# A nanobody against endoribonuclease YbeY

This site on YbeY from Campylobacterota poses a problem of mixed chemistry. Acidic side chains, which are costly to strip of water, lie beside aromatic and aliphatic ones, and a binder has to accommodate both across strands, helices and loops. Every structure and binding effect described here is a computer prediction, with none measured.

Target sequence: MIELDNRTSLNVDEAFLNKIASIFTDKEIELIITSKDEIKEINKEHRNIDAPTDVLSFPYVEMPMSPLGSIVISSAHVEELSRELGHTQDDELALLFIHGLLHLLGFDHEVDTGEMREEEARLIKEFDLPKSLIIRTQG

Starting nanobody (VHH): QLQLVESGGGLVQAGGSLRLSCTASGSSLNMGWFRQGPGKEREFVASINRLRGRTYYVDSVKGRFTISRDNAKNTLYLQMNSLKSEDTAVYYCAAQSAEGRRGVLHWGKGTRVTVSS

In silico complex, binder last:
Amino acid sequence: MIELDNRTSLNVDEAFLNKIASIFTDKEIELIITSKDEIKEINKEHRNIDAPTDVLSFPYVEMPMSPLGSIVISSAHVEELSRELGHTQDDELALLFIHGLLHLLGFDHEVDTGEMREEEARLIKEFDLPKSLIIRTQG
Amino acid sequence: QLQLVESGGGLVQAGGSLRLSCTASGSSLNMGWFRQGPGKEREFVASINRLRGRTYYVDSVKGRFTISRDNAKNTLYLQMNSLKSEDTAVYYCAAQSAEGRRGVLHWGKGTRVTVSS
Repeated sequence: MIELDNRTSLNVDEAFLNKIASIFTDKEIELIITSKDEIKEINKEHRNIDAPTDVLSFPYVEMPMSPLGSIVISSAHVEELSRELGHTQDDELALLFIHGLLHLLGFDHEVDTGEMREEEARLIKEFDLPKSLIIRTQG
Repeated sequence: QLQLVESGGGLVQAGGSLRLSCTASGSSLNMGWFRQGPGKEREFVASINRLRGRTYYVDSVKGRFTISRDNAKNTLYLQMNSLKSEDTAVYYCAAQSAEGRRGVLHWGKGTRVTVSS
């Protein structure tokens, strides 16, 4: 189940994102939608990189009753990329959420042999998201 | 390595209050309190996450204990009100380091709380 903290005016289809997450887990996921400036500060504080990014994931170690982790998404990146690529904001948000969710589950495309990209493509197809999102995740 | 130092334990009469503190040597994601009473296994008490500050409590302390954190000071607190004799325990601070994608819990050495009747 998603615990949404939307600090922006972006519309979020929480039920759709919950549908995606429920394939993998029944644990809570903290989903924070925030500004470009705030995600930059969070990225700097936790990854020592002073730059904005589109999505951050923070998996929690298990404590009793703890959620799976936190996903932080920049609304500005959702708005900019959806406009530039010709997707709806809902579709772009879903792509970023899938990316963050797979990181919470332990996928890491920087050190794998393509497993994360394959899972992203599978979910894009399964949830009837635009196939152009597959090209973007591959490239 | 993340180092945790608890303080604030002591002797208090039933119905009284104490505030525990735990200072971490660095940034952390999840932080929490566990306790171990005489002859008992260590049990979870409360936790708080960094980003939303969302809190979780075991039922036996809900409404009486309040967990909080000061991220600028890397410090975790447990305000314990309406203390009962069954709250007598060594209280341990636990924290997940902020570095790395997945980590382990780090533990303090504990602070003793004794609730007298």

Numbering runs sequentially along each chain, without an antibody scheme. Each design mutates the template, meaning the best nanobody so far, so mutated residues always belong to the binder.

## The rim, the central loop and the acidic strands

Is Arg101Tyr a favourable change for binding?

Result: It is predicted to be neutral, and the template stays. Arg101 has no settled partner here, while tyrosine rests against target Arg47. Binder Leu29 also meets target His46, but the added packing brings no clear advantage.

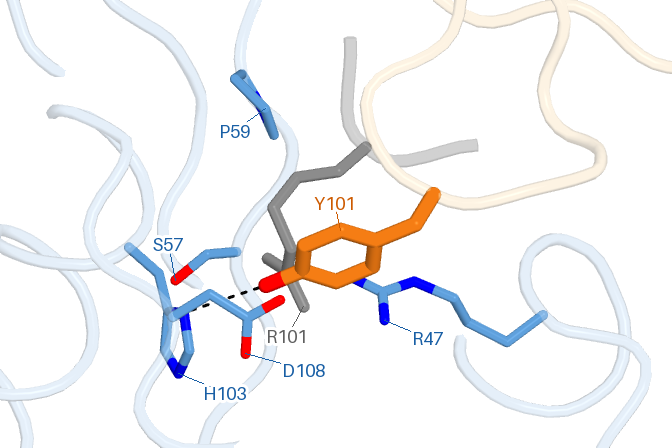
Arg101Tyr near target Arg47, His103 and Asp108, with the old side chain gray, the new one orange and target residues blue. In every panel, a dashed line is a polar contact in that particular model; only those that persist from model to model count as bonds in the text.

Does the Gln96Tyr variant hold the target more tightly?

Result: Seemingly not; its predicted grip loosens. Gln96 hydrogen-bonds to the backbone of target Pro59 and Val61 and lies against Tyr60 and Val61 in that central loop. The tyrosine variant cannot be placed reliably, so loss of this fit is only an inference.

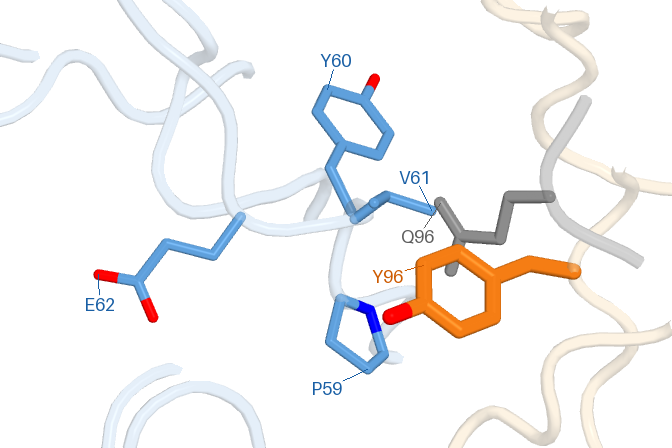
Gln96Tyr beside target Pro59, Tyr60, Val61 and Glu62.

Does Arg52Asp bring stronger binding than the template's?

Result: No, computed binding weakens. Arg52 forms a salt bridge with target Asp5 and lies across it, Glu30 and Ile32. The variant's pose is uncertain, but a carboxylate would plausibly be repelled by these acidic strands.

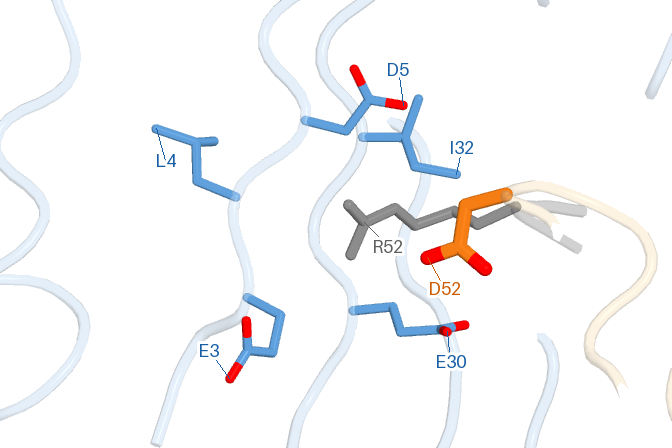
Arg52Asp near target Glu3, Asp5, Glu30 and Ile32.

Which label fits Gln96Ile: beneficial, detrimental or neutral?

Result: Detrimental, by prediction. An isoleucine side chain cannot reproduce glutamine's hydrogen bonds to the target backbone. That may explain the decline, although no dependable pose is available to confirm it.

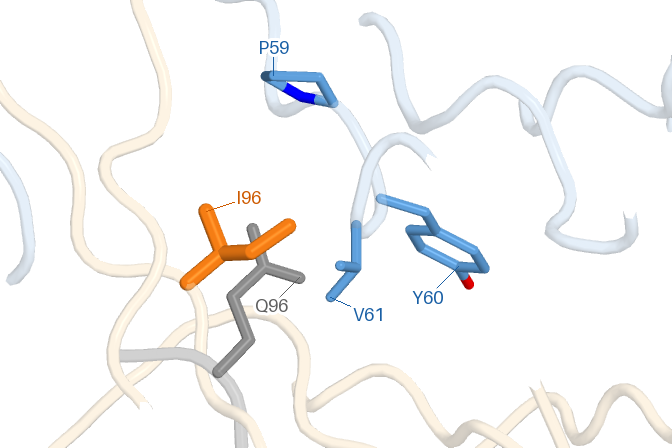
Gln96Ile beside target Pro59, Tyr60 and Val61.

## The helix edge and the aromatic patch

Does Arg50Lys favour binding?

Result: The modelled effect is neutral, so Arg50 remains. Lysine keeps the salt bridge to target Glu45 and the packing on His46, but drops the hydrogen bond to that histidine. Binder Arg102 leaves target Pro59, and binder Arg101 nears the like-charged target Arg47. Either positive side chain seems adequate at position 50.

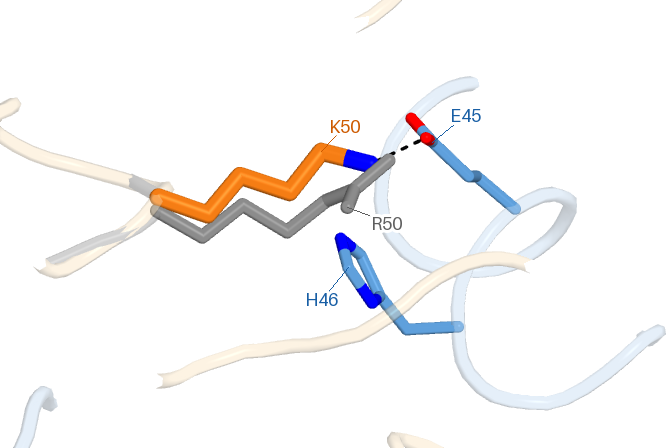
Arg50Lys beside target Glu45 and His46.

Does Ala98Met tighten the nanobody's hold?

Result: Seemingly yes, by a large predicted margin, and this design becomes the template. Alanine touches target His46, whereas methionine reaches Phe58 and Pro59, probably covering nonpolar surface that a methyl group cannot.

Other contacts shift too. Binder Ser27 and Leu29 meet target Glu45 and His46 respectively, and the backbone of binder Gly100 hydrogen-bonds to target Arg47. Binder Arg102 and Leu105 let go of target Pro59 and Met63 respectively.

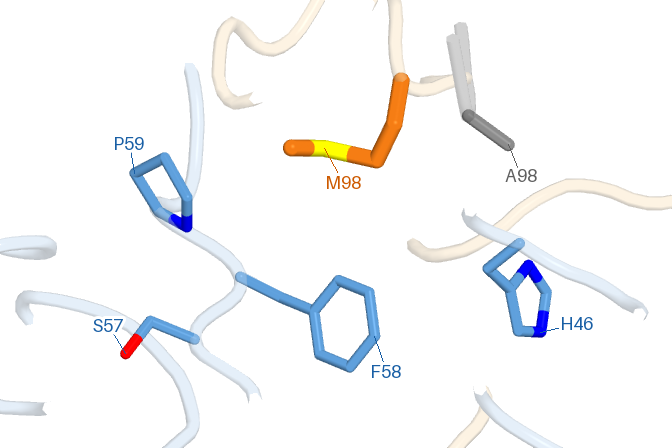
Ala98Met near target His46, Phe58 and Pro59.

Do Ser47Ala and Met98Leu together strengthen binding?

Result: No, predicted binding weakens greatly. Binder position 47 only grazes target Met63 with either side chain. Leu98 touches target His46 and Phe58 but misses Pro59, which methionine reaches. The shorter, branched leucine is the likelier cause, though neither mutation is tested alone.

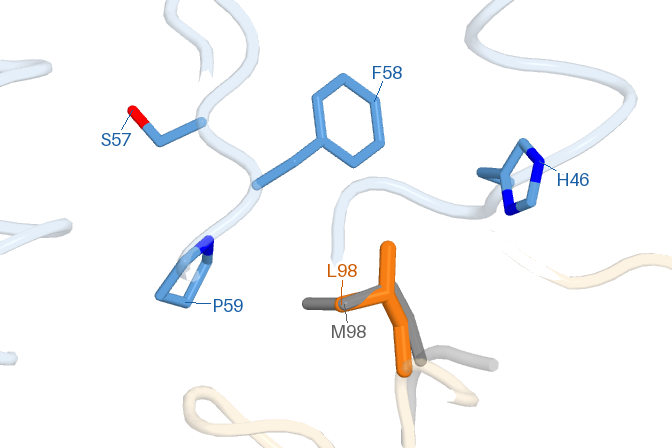
Met98Leu near target His46, Phe58 and Pro59.

Is Asn30Leu beneficial, detrimental or neutral?

Result: Beneficial in the model, and Leu30 joins Met98 in the template. Both asparagine and leucine sit against target Tyr60 and Met63. With the partners unchanged, the gain probably comes from matching an aromatic ring and a thioether with hydrocarbon in place of a polar amide.

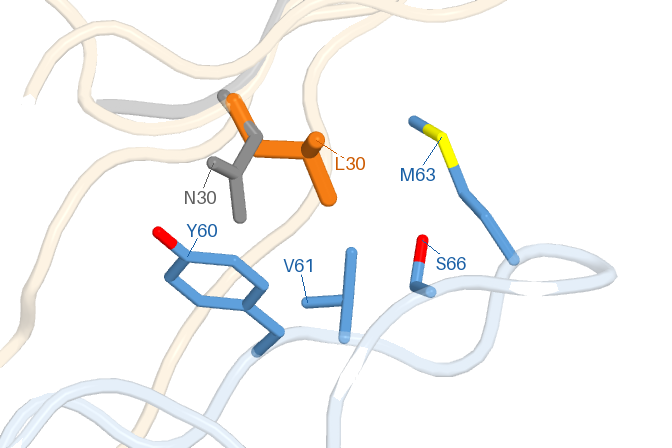
Asn30Leu beside target Tyr60 and Met63.

## The loops and their charged flanks

Is Gln96Asp with Arg101Gly a favourable combination?

Result: No, it is predicted to be strongly unfavourable. Asp96 keeps only packing against target Val61, losing glutamine's hydrogen bonds. In this template, Arg101 lies near target Arg47, packs and hydrogen-bonds with His103, and forms salt bridges with Asp108 and Glu110; glycine makes no lasting contact. Binder Tyr56 picks up target Ser66, but either set of losses could outweigh that.

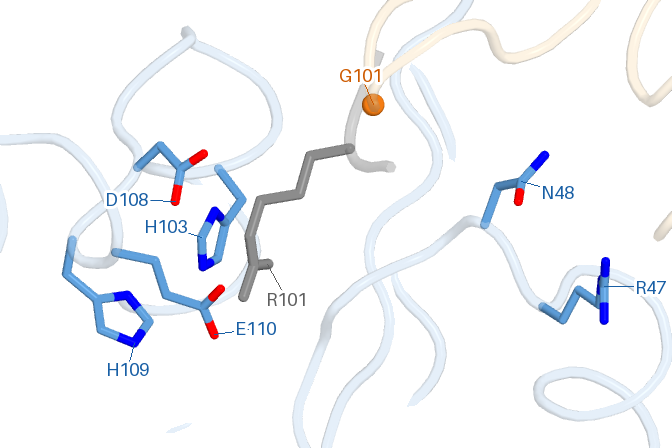
Arg101Gly near target Arg47, His103, Asp108 and Glu110.

Does the Arg54Lys variant grip more tightly?

Result: Seemingly not; its computed grip stays similar, and Arg54 is kept. Lysine preserves the salt bridge to target Glu3, packs against it and adds a bridge to Glu28. Binder Arg101 also hydrogen-bonds to the backbone of target Gly139. Extra polar contacts need not pay, perhaps because they displace water.

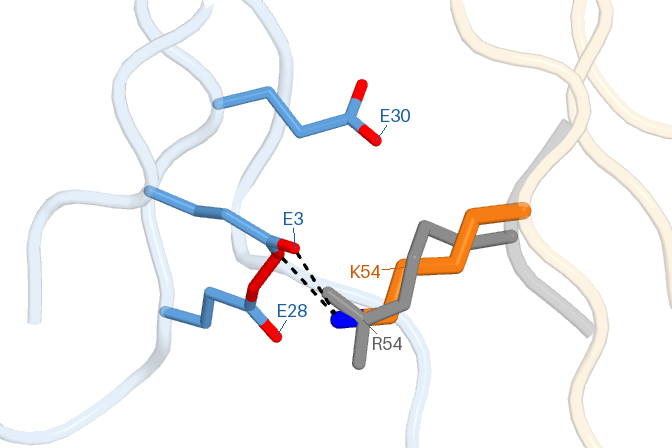
Arg54Lys beside target Glu3, Glu28 and Glu30.

Does Gln96Asp alone bring stronger binding?

Result: No, modelled binding falls sharply. Aspartate still touches target Val61 and hydrogen-bonds to its backbone, but loses Pro59 and Tyr60. Binder Met98 and Arg101 also part from target Pro59 and His103 respectively. This mutation is enough for a large loss without Arg101Gly, plausibly because aspartate lacks glutamine's reach and its hydrogen-bond-donating amide.

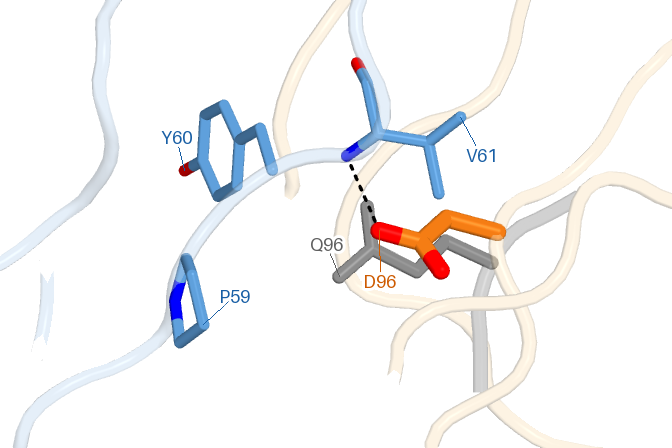
Gln96Asp beside target Pro59, Tyr60 and Val61.

Which describes Tyr56Met: beneficial, detrimental or neutral?

Result: Neutral, as predicted, so Tyr56 stays. Tyrosine lies against target Met65 and Pro67, while methionine retains only Met65. Binder Arg101 gains a hydrogen bond to the backbone of target Gly139. An aromatic ring appears dispensable here.

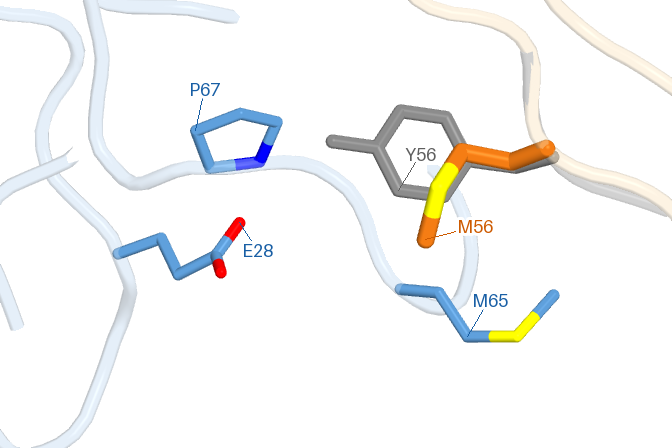
Tyr56Met near target Glu28, Met65 and Pro67.

Do Arg101Val and Gly103Tyr together favour binding?

Result: No, the prediction is unfavourable. Valine gives up arginine's contacts with target His103, Asp108 and Glu110. Binder Tyr103 settles on target Pro59, which glycine merely brushes, while binder Met98 loses that proline. Lost polar contacts or competition for Pro59 could be responsible.

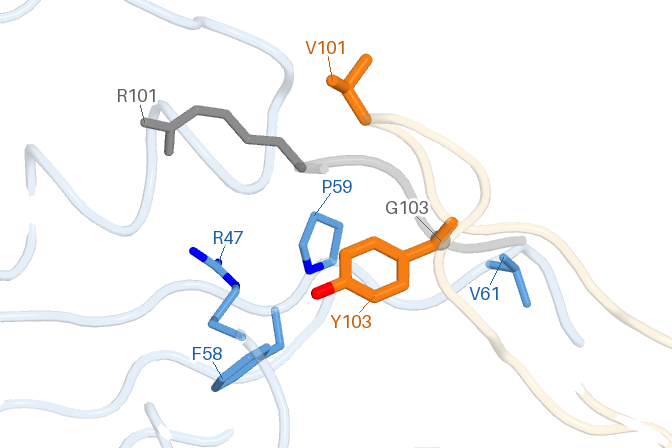
Arg101Val and Gly103Tyr near target Arg47, Phe58, Pro59 and Val61, with the old binder laid onto the new pose.

## The strand face and its neighbours

Does the variant with Gly32Ala and Leu51Lys hold on more tightly?

Result: Seemingly not; its predicted grip loosens greatly. Binder Ala32 makes fuller contact with target Met63 than glycine does. However, Leu51 nestles against target Ile32 and Ile42 and hydrogen-bonds through its backbone to Arg7, whereas lysine only skims Arg7. Binder Ser27 loses target Glu45, and binder Arg52 loses its bridge to target Glu3 and its packing on Glu30. A charge facing hydrocarbon is a plausible cause, though not an isolated one.

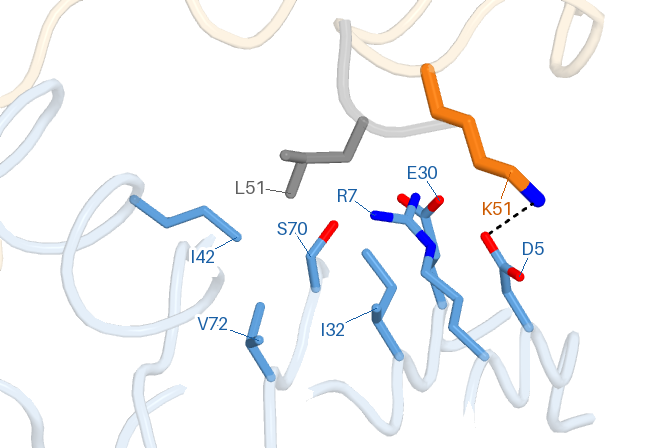
Leu51Lys near target Arg7, Ile32 and Ile42.

Do Asn49Thr and Arg52Met bring stronger binding than the template's?

Result: Yes, much stronger binding is predicted, and both enter the template. Thr49 keeps asparagine's hydrogen bond to target Glu30 and contact with Tyr60, adding packing on Glu30 and Pro67. Met52 covers target Glu3, Asp5, Glu30 and Ile32 as arginine does, without the salt bridge to Glu3.

Binder Arg50 also gains a hydrogen bond to target His46, and binder Arg54 meets target Glu30. Closer packing with less buried charge may explain the gain, but the credit belongs to the pair.

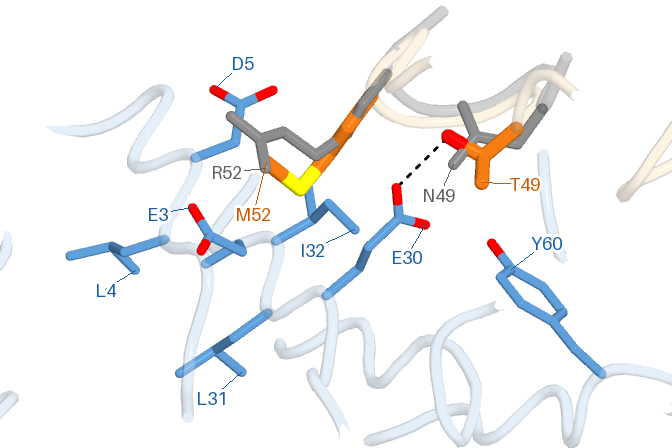
Arg52Met and Asn49Thr near target Glu3, Asp5, Glu30, Ile32 and Tyr60.

Is Leu30Glu with Leu51Lys beneficial, detrimental or neutral?

Result: Severely detrimental in the model. The binder's new glutamate keeps target Met63 and hydrogen-bonds to Ser66, but leaves Tyr60. Lys51 lies among target Ile32, Ile42, Phe58 and Val72, without leucine's backbone bond to Arg7. Binder Arg50, Arg54 and Gly100 lose contacts too. Both mutations put charge against nonpolar surface, so either may be costly.

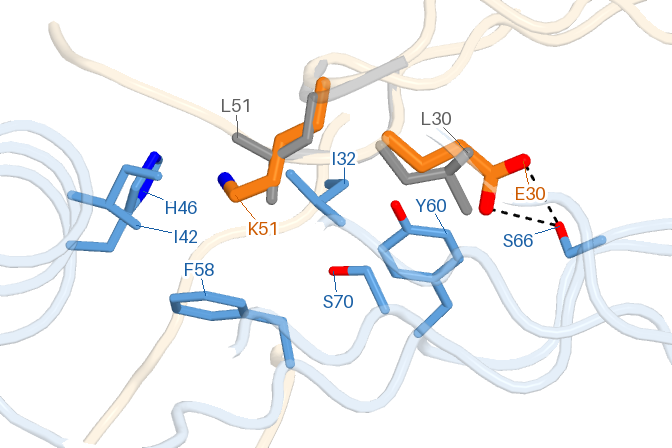
Leu51Lys and Leu30Glu near target Ile32, Ile42, Phe58, Tyr60 and Ser66.

Are Leu51Ile and Arg101Trp favourable together?

Result: No, they are computed to be unfavourable. Ile51 keeps target Arg7, Ile32 and Phe58 but misses Ile42. Trp101 rests on target Arg47, Ser57 and His103, without arginine's hydrogen bond to His103 or bridge to Asp108. Binder Met98 also leaves target Phe58. The share due to each mutation is unknown.

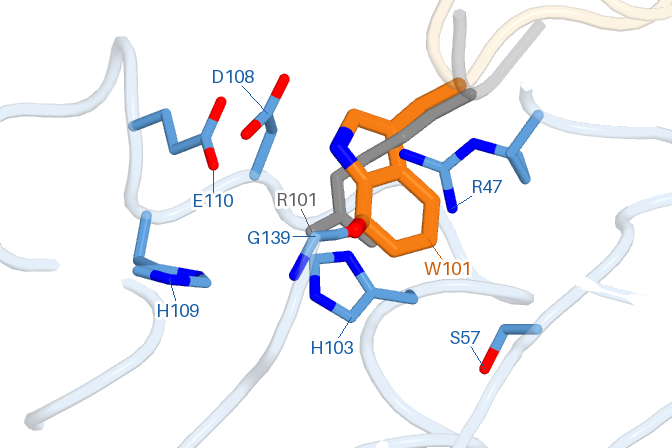
Arg101Trp near target Arg47, Ser57, His103 and Asp108.

## The whole interface

The best design carries Asn30Leu, Asn49Thr, Arg52Met and Ala98Met. It ranks far above the start in predicted binding, and its interface is modelled with confidence.

Final sequence: QLQLVESGGGLVQAGGSLRLSCTASGSSLLMGWFRQGPGKEREFVASITRLMGRTYYVDSVKGRFTISRDNAKNTLYLQMNSLKSEDTAVYYCAAQSMEGRRGVLHWGKGTRVTVSS

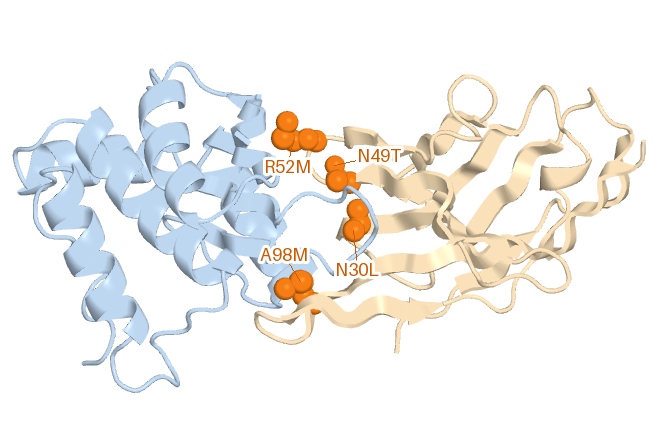
The final complex, with the target pale blue, the binder pale orange and side chains that differ from the start as orange spheres.

The predictions favour nonpolar binder side chains at the centre: Met98 on target Phe58 and Pro59, Leu30 on target Tyr60 and Met63, and Leu51 on target Ile32, Ile42 and Phe58. Over the strands they favour binder Thr49 and Met52 together, so an acidic surface need not be met everywhere with positive charge.

They also favour keeping binder Gln96, whose amide bonds to the target's loop backbone; tyrosine, isoleucine and aspartate all fare worse. At the edges, binder positions 50 and 54 accept arginine or lysine, and 56 accepts tyrosine or methionine. Binder Arg101 seems worth keeping once it engages target His103 and Asp108, though that evidence comes from paired mutations.

The predictions argue against an acid at binder position 52 and, less certainly because other mutations accompany them, against lysine at 51, glutamate at 30 and leucine at 98.